Changes to a nanobody modelled against a coiled-coil protein

The starting design was a nanobody of 119 residues with no well-defined position on its target, a coiled coil domain-containing protein from Desulfobacteraceae. All structures and binding effects described here were computed rather than measured, and may be mistaken.

Target sequence: MSTKDKLIKNLESQITAWEKEAEAKQAEAEKKQARAENEKAGAALKEEFTEKIRSLQSDIEAAKEKLKEIKSAGEDRMADLKRQVSDWLG

Starting nanobody: QVQLQESGGGLVQAGGSLRLSCAASGSISGLHEMGWYRQAPGKLRELVAAITLFGITDYADSVKGRFTISRDNAKNTVYLQMNSLKAEDTAVYYCNAIRRRSGRQYDYWGQGTQVTVSS

Predicted structure:
Amino acid sequence: MSTKDKLIKNLESQITAWEKEAEAKQAEAEKKQARAENEKAGAALKEEFTEKIRSLQSDIEAAKEKLKEIKSAGEDRMADLKRQVSDWLG
Amino acid sequence: QVQLQESGGGLVQAGGSLRLSCAASGSISGLHEMGWYRQAPGKLRELVAAITLFGITDYADSVKGRFTISRDNAKNTVYLQMNSLKAEDTAVYYCNAIRRRSGRQYDYWGQGTQVTVSS
């Protein structure tokens, strides 16, 4: 498996994991908001989950844009692209 | 941990401009996102703008076209250029950074900088 293929597979797997996490957080937020005792408590829960879901969706978008770049790039760019993704994902 | 230092806030006339800066220091590798939130008296804290490590941006609808977020990864600093300021932009602005590791999200916050827009 080439460096490009490995990088694509790795990033696609991460995107899938984050999409599942986003779906789970959305469902959790709806459940907790429905159980909130009052409007103030519900609004605070909504804000907290909105921030977390937004941030995760931004990561998903960034990863999808990077995936497009990797797919269109030549092999001479793969070392740099791998380093960028590695730095980002930690 | 991560320490965030804001600067650039102050008093400005409506229609004017300000540029906020936020420098991150400490254990700063792997900061997935940096950005700005604001809180006006009596309101919940709200997103203003955010930028990922790869430069993907997100803006509150109320600031689109007027505010621009940018990020200098070499300096681990995020900037918010605020143009065409309005009275409703008056708030404390907080720098925020997010790290994701091992299925956990870590949020870091600055102490805030006051922006006051006068008529």
């Amino acid at each position: 498996m080439s460096t490009k293929d490995k990088l694509i597979k790795n990033l696609e797997s991460q995107i899938t994991a984050w999409e599942k996490e986003a779906e789970a957080k959305q469902a959790e937020a709806e459940k907790k908001q429905a159980r909130a005792e009052n409007e103030k408590a519900g609004a605070a829960l909504k804000e907290e989950f909105t921030e977390k879901i937004r941030s995760l969706q931004s990561d998903i978008e960034a990863a999808k844009e990077k995936l497009k770049e990797i797919k269109s790039a030549g092999e001479d760019r793969m070392a740099d692209l791998k380093r960028q993704v590695s730095d980002w994902l930690g | 941990q991560v320490q965030l230092q804001e600067s650039g806030g102050g008093l400005v006339q409506a229609g004017g401009s300000l540029r906020l800066s936020c420098a991150a220091s400490g254990s700063i590798s792997g900061l997935h996102e940096m950005g700005w939130y604001r809180q006006a008296p009596g309101k919940l804290r709200e997103l203003v703008a955010a930028i990922t490590l790869f430069g993907i941006t997100d803006y509150a609808d109320s600031v689109k076209g007027r505010f621009t977020i940018s990020r200098d990864n070499a300096k681990n600093t995020v900037y918010l250029q605020m143009n065409s300021l309005k009275a409703e932009d008056t708030a404390v602005y907080y720098c925020n950074a997010i790290r994701r590791r091992s299925g956990r999200q870590y949020d870091y916050w600055g102490q805030g900088t006051q922006v006051t827009v006068s008529s």

Residues are numbered sequentially along each chain, not by an antibody scheme. Each round changed the reference, the best design up to that point, and only a variant that scored above it was carried forward.

Round 1, H32Q+D58N, scored about level with the starting design. It placed neutral amides in CDR1 and CDR2, the first two binding loops, but the binder's position remained uncertain and neither change was kept.

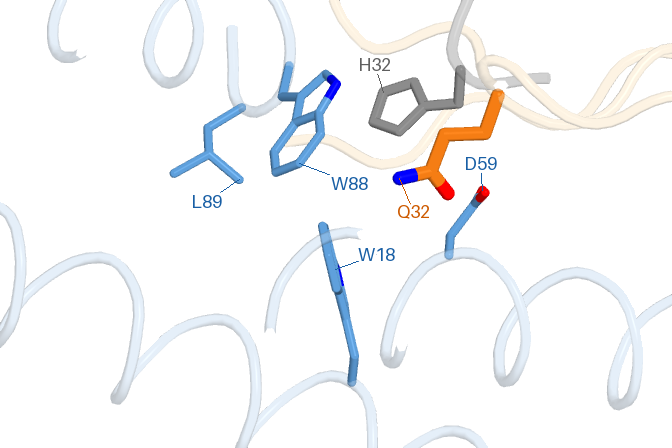
H32Q near target Trp18, Asp59, Trp88 and Leu89, with the old side chain gray, the new one orange and target residues blue. The close-ups each come from a single predicted structure, whose polar contacts are dashed; a bond that most other predictions lack is treated as absent in the text.

In round 2, I98S+R100S scored below the reference. Small serines replaced a hydrophobic and a positively charged side chain in CDR3. With neither design reliably placed, the decline could not be traced to a contact.

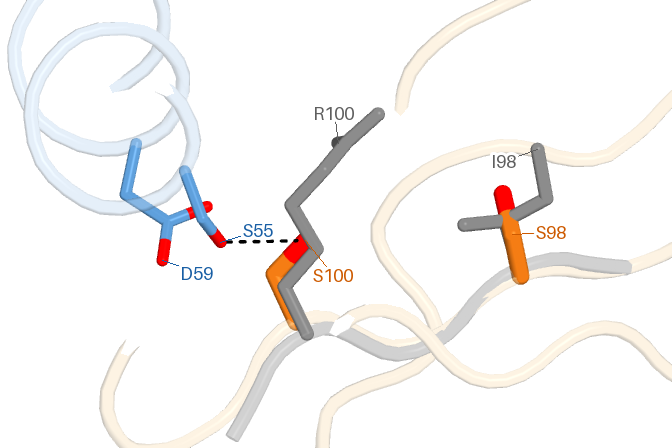
I98S+R100S near target Ser55 and Asp59, with the old binder laid onto the new pose.

G30A, in round 3, also scored below the reference. Alanine adds a methyl group and restricts the backbone, but this CDR1 change left the binding position unresolved, and contacts offered no explanation.

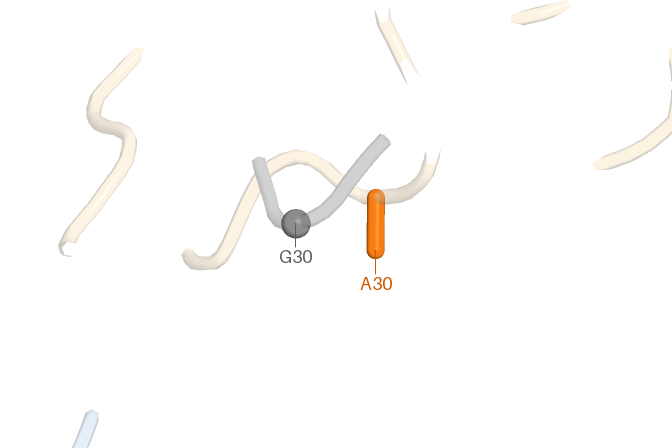
G30A, with the old binder laid onto the new pose and no target residue close enough to draw.

Round 4 introduced L53Y+D58N, which scored above the starting design and became the reference. The binder now had a credible pose against the target's helices. In CDR2, Tyr53 packed against target Asp87 and Trp88, while Asn58 hydrogen-bonded to target Arg54 and Ser58 and rested against that arginine. A broad aromatic ring plausibly suited the tryptophan better than leucine had, although this round could not separate the two changes.

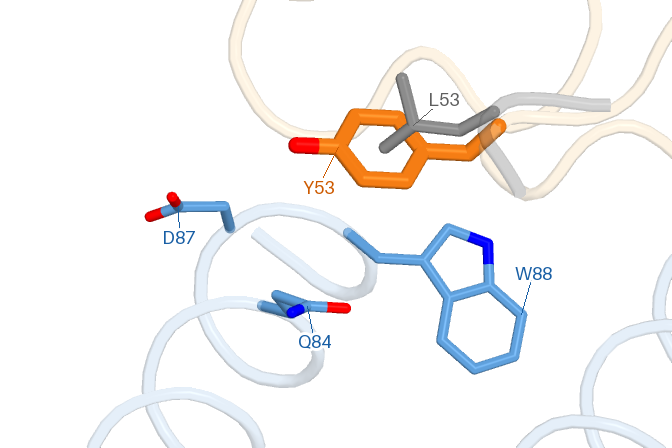
L53Y beside target Gln84, Asp87 and Trp88.

With G30M+E33W, round 5 scored below the new reference, and the pose became uncertain again. In CDR1, Gly30 had only grazed target residues Asp87 to Gly90, but Glu33 had formed a salt bridge with target Arg54 and a hydrogen bond to Ser55. Tryptophan cannot supply that charge pairing, and either larger side chain may have crowded the interface.

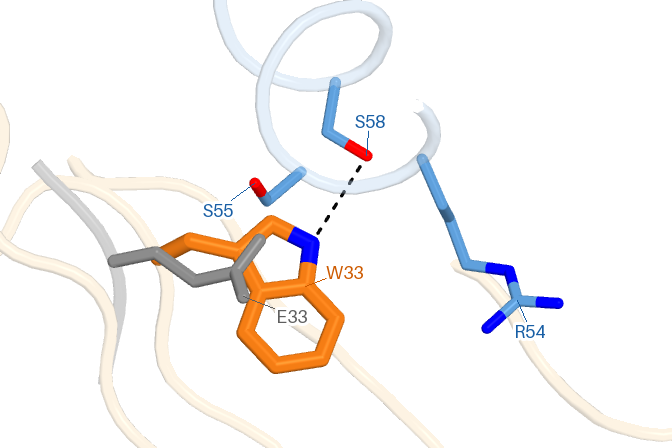
E33W beside target Arg54, Ser55 and Ser58.

The pair in round 6, G30A+I56L, scored above the reference and was carried forward. Ala30 packed against target Trp88, which glycine had only brushed. In CDR2, Leu56 kept isoleucine's contacts with target Glu61 and Ala62 but left Ser58. Elsewhere, binder His32 lost its hydrogen bond to Asp59 and its packing with Leu89, and Asn58 no longer rested on Arg54. The new methyl group may have helped now that it had a surface to meet, but the leucine could equally have been responsible.

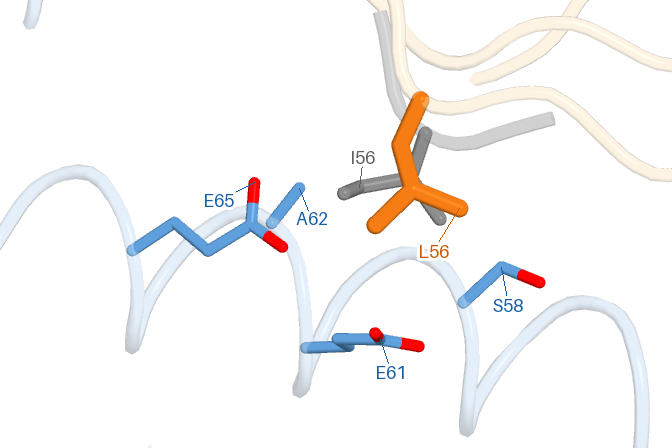
I56L beside target Ser58, Glu61, Ala62 and Glu65.

Round 7 tested R100S alone, and it scored below the reference. Arg100 had lain against target Trp18 and Leu56, hydrogen-bonded to the side chain and backbone of Ser55, and formed a salt bridge with Asp59. Serine kept only the Trp18 contact. The binder shifted, gaining some contacts but losing others made by Glu33 and the framework residues Tyr37 and Leu47. Arginine's long stem and charged tip apparently suited a patch that was both hydrophobic and acidic.

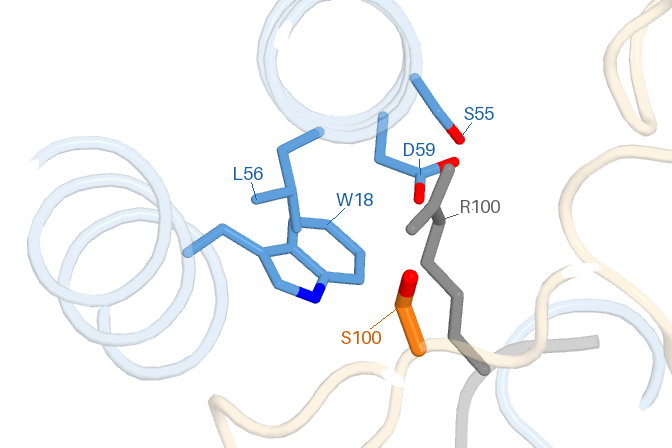
R100S beside target Trp18, Ser55, Leu56 and Asp59.

H32N+Y53S scored far below the reference in round 8. Binder His32 had packed against target Trp18 and Trp88, and Tyr53 against Trp88. With both rings replaced by short polar groups, no reliable pose remained, perhaps because too little was left to cover the tryptophans.

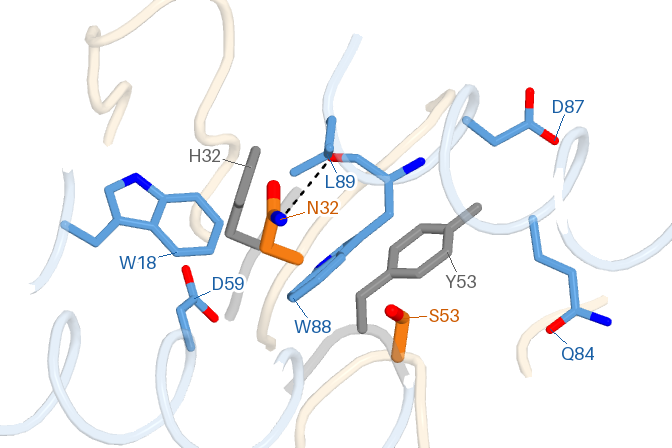
H32N+Y53S beside target Trp18, Asp59, Gln84, Asp87, Trp88 and Leu89.

In round 9, L56F+I98L scored below the reference. The binder's Phe56 touched target Ser58 and Glu61 but gave up Ala62, while Leu98, like isoleucine, hardly reached Ser55. His32 regained its bond to target Asp59, and Asn58 its packing on Arg54. The contacts therefore gave no clear reason for the decline.

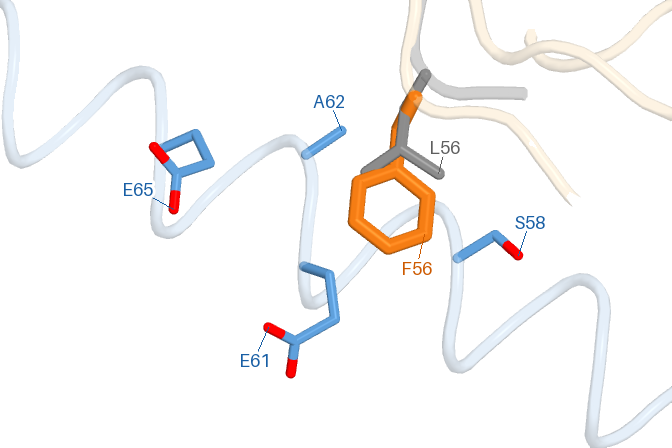
L56F beside target Ser58, Glu61, Ala62 and Glu65.

Round 10 combined T52S+Y53A and scored far below the reference. In CDR2, Thr52 had packed against target Ser58 and Ala62, whereas serine, lacking its methyl group, only skimmed Ala62. Ala53 still touched target Trp88, but binder Ala30 no longer did. New hydrogen bonds from His32 and Tyr37 apparently could not make up for the thinner packing.

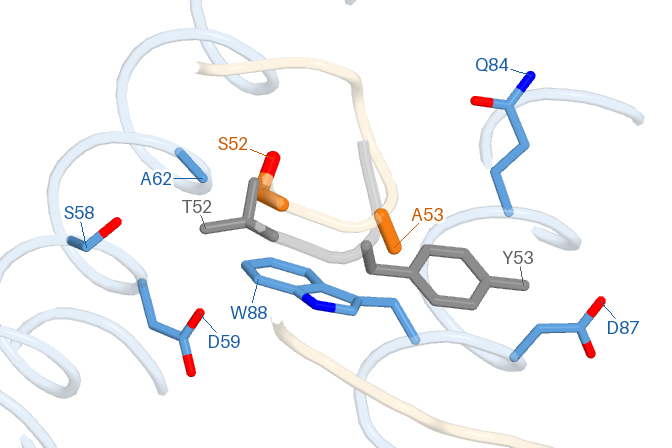
T52S+Y53A beside target Ser58, Asp59, Ala62, Gln84, Asp87 and Trp88.

H32Q alone, in round 11, scored above the reference and replaced it. Where histidine had packed against target Trp18 and Trp88, glutamine hydrogen-bonded to the backbone of Trp88. Its flexible side chain probably brought the amide within reach of that partner, so a ring was not required here. The same change had accompanied no gain in round 1, when the binder lacked a settled pose.

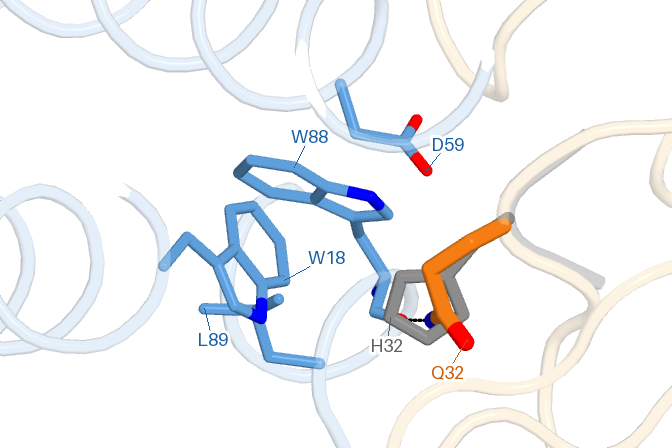
H32Q beside target Trp18, Asp59, Trp88 and Leu89.

Round 12, I98V, scored above that design and became the reference in turn. Both side chains made only marginal contact with target Ser55. Elsewhere, Gln32 gained packing against target Asp59, binder Leu56 lost Ala62, and Glu33 came close to the like-charged target Glu51. These mixed shifts did not explain the gain, which may have come indirectly from the smaller residue in CDR3.

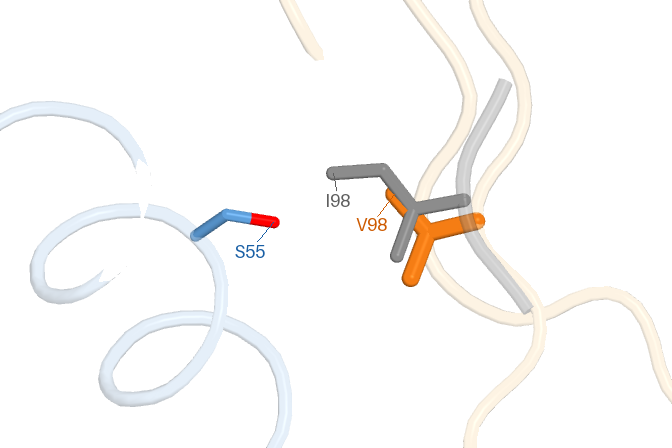
I98V beside target Ser55.

In round 13, N58Y+R100L scored far below the reference and left the binder without a dependable pose. Leucine offered hydrophobic surface but could not reproduce Arg100's bonds to target Ser55 and Asp59. Tyrosine also added bulk where Asn58 had lightly touched target Arg54 and Ser58, so either change may have contributed.

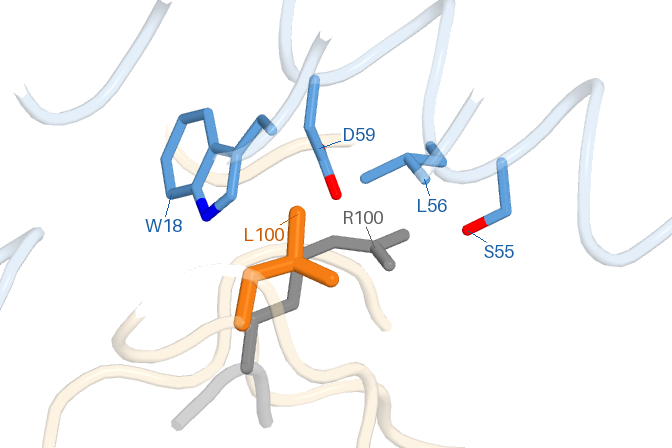
R100L beside target Trp18, Ser55, Leu56 and Asp59.

E33D+L56S, tried in round 14, scored far below the reference. The shorter Asp33 kept the salt bridge to target Arg54 and the bond to Ser55, but lost glutamate's bond to Ser58 and lay near the negative charge of Asp59 instead of Glu51. Binder Ser56 made no lasting contact where leucine had packed against Glu61, and Phe54 lost target Gln84. Keeping the charge pair was thus not enough, possibly because both new side chains lacked reach.

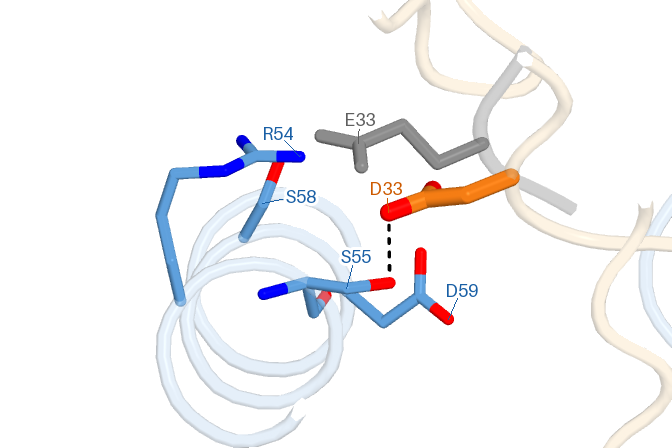
E33D beside target Arg54, Ser55, Ser58 and Asp59.

Round 15 brought L31S+N58S, which scored far below the reference. Before and after, binder residue 31 just touched target Trp88, and binder residue 58 just touched target Arg54 and Ser58. The contacts did not account for so large a drop, and an effect on loop shape was only a possibility.

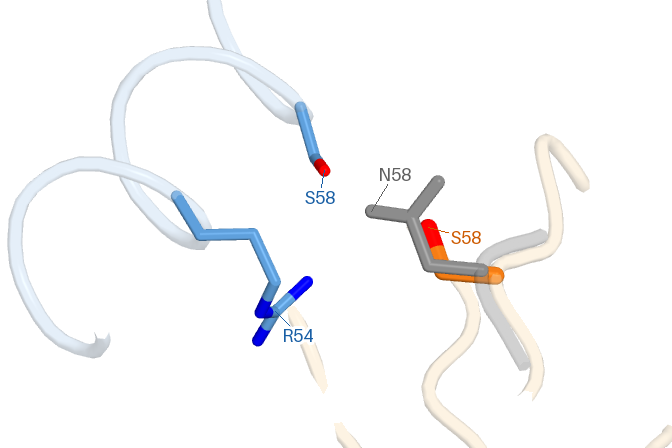
N58S beside target Arg54 and Ser58.

R100M+D107R scored far below the reference in round 16, with no trustworthy pose. Methionine kept much of arginine's length but lacked the charged group that had engaged target Ser55 and Asp59. Also in CDR3, Arg107 placed a positive charge where aspartate had grazed target Lys52, which may have added repulsion.

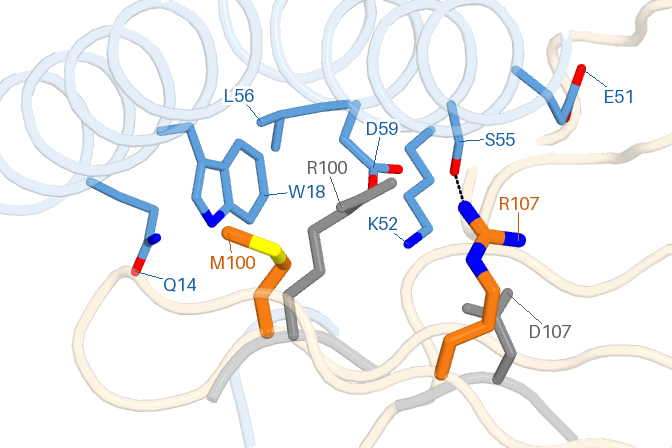
R100M+D107R beside target Gln14, Trp18, Glu51, Lys52, Ser55, Leu56 and Asp59.

In round 17, the reversion Y53L scored far below the reference. Tyr53 had packed against target Asp87 and Trp88, and restoring leucine was enough to lose the defined pose, even with the other retained changes present. This supported a major role for tyrosine in round 4, and suggested that its ring offered a fit that an aliphatic side chain could not.

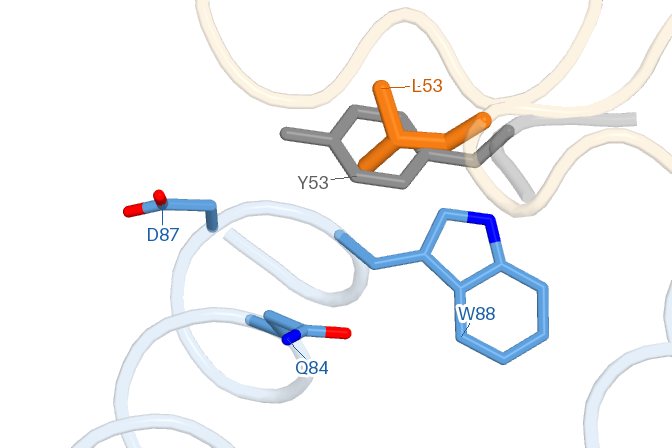
Y53L beside target Gln84, Asp87 and Trp88.

Round 18, R101S, scored roughly level with the reference and was not kept. In CDR3, Arg101 had hydrogen-bonded to the backbone of target Leu89, while serine made no persistent contact. That bond, near the end of the target chain, seemed to contribute little.

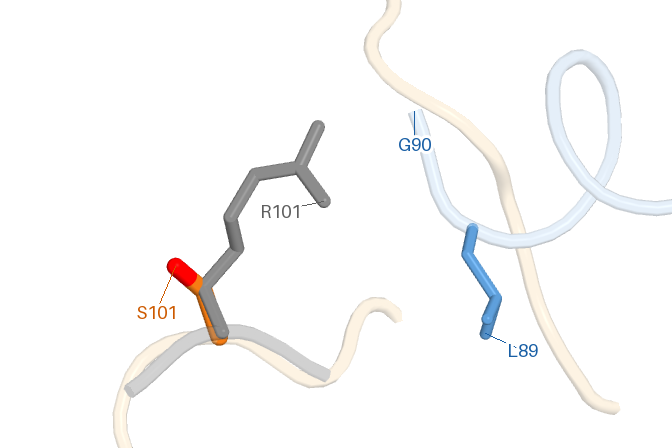
R101S beside target Leu89 and Gly90.

The best design overall was that of round 12, carrying G30A+H32Q+L53Y+I56L+D58N+I98V. It scored far above the start and had a confidently predicted interface.

Final nanobody: QVQLQESGGGLVQAGGSLRLSCAASGSISALQEMGWYRQAPGKLRELVAAITYFGLTNYADSVKGRFTISRDNAKNTVYLQMNSLKAEDTAVYYCNAVRRRSGRQYDYWGQGTQVTVSS

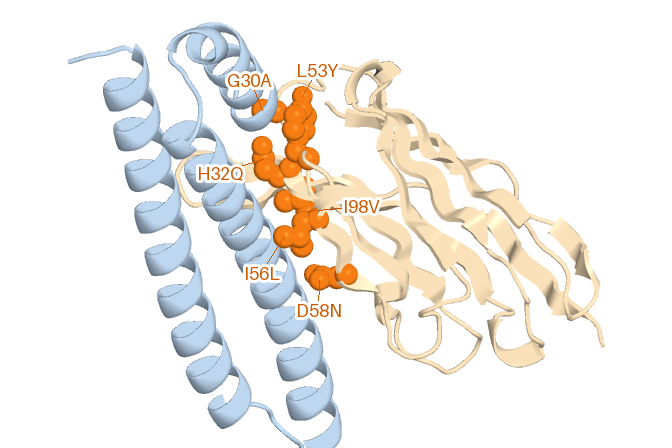
The whole final complex, with the target pale blue, the binder pale orange and side chains that differ from the start as orange spheres.

For this target, the predictions favored aromatic packing around Trp88, supplied by binder Tyr53 and Phe54, with Gln32 bonding to the tryptophan's backbone. They also favored a long, positively charged Arg100, spanning target Trp18, Ser55, Leu56 and Asp59. The clearest support came from single changes at binder positions 32, 53 and 100, and from a less readily explained preference for valine over isoleucine at 98.

On weaker evidence from paired changes, the favored binder had Glu33 reaching target Arg54, Ser55 and Ser58, modest packing from Ala30, Thr52 and Leu56, and Leu31 and Asn58 left in place. Framework Tyr37 and Leu47, never varied, lay against target Glu51, while Arg101 appeared replaceable. The predictions argued against removing the ring at binder position 53 or the charge at 100 and, more tentatively, against shortening or enlarging Glu33 or placing a positive charge near target Lys52.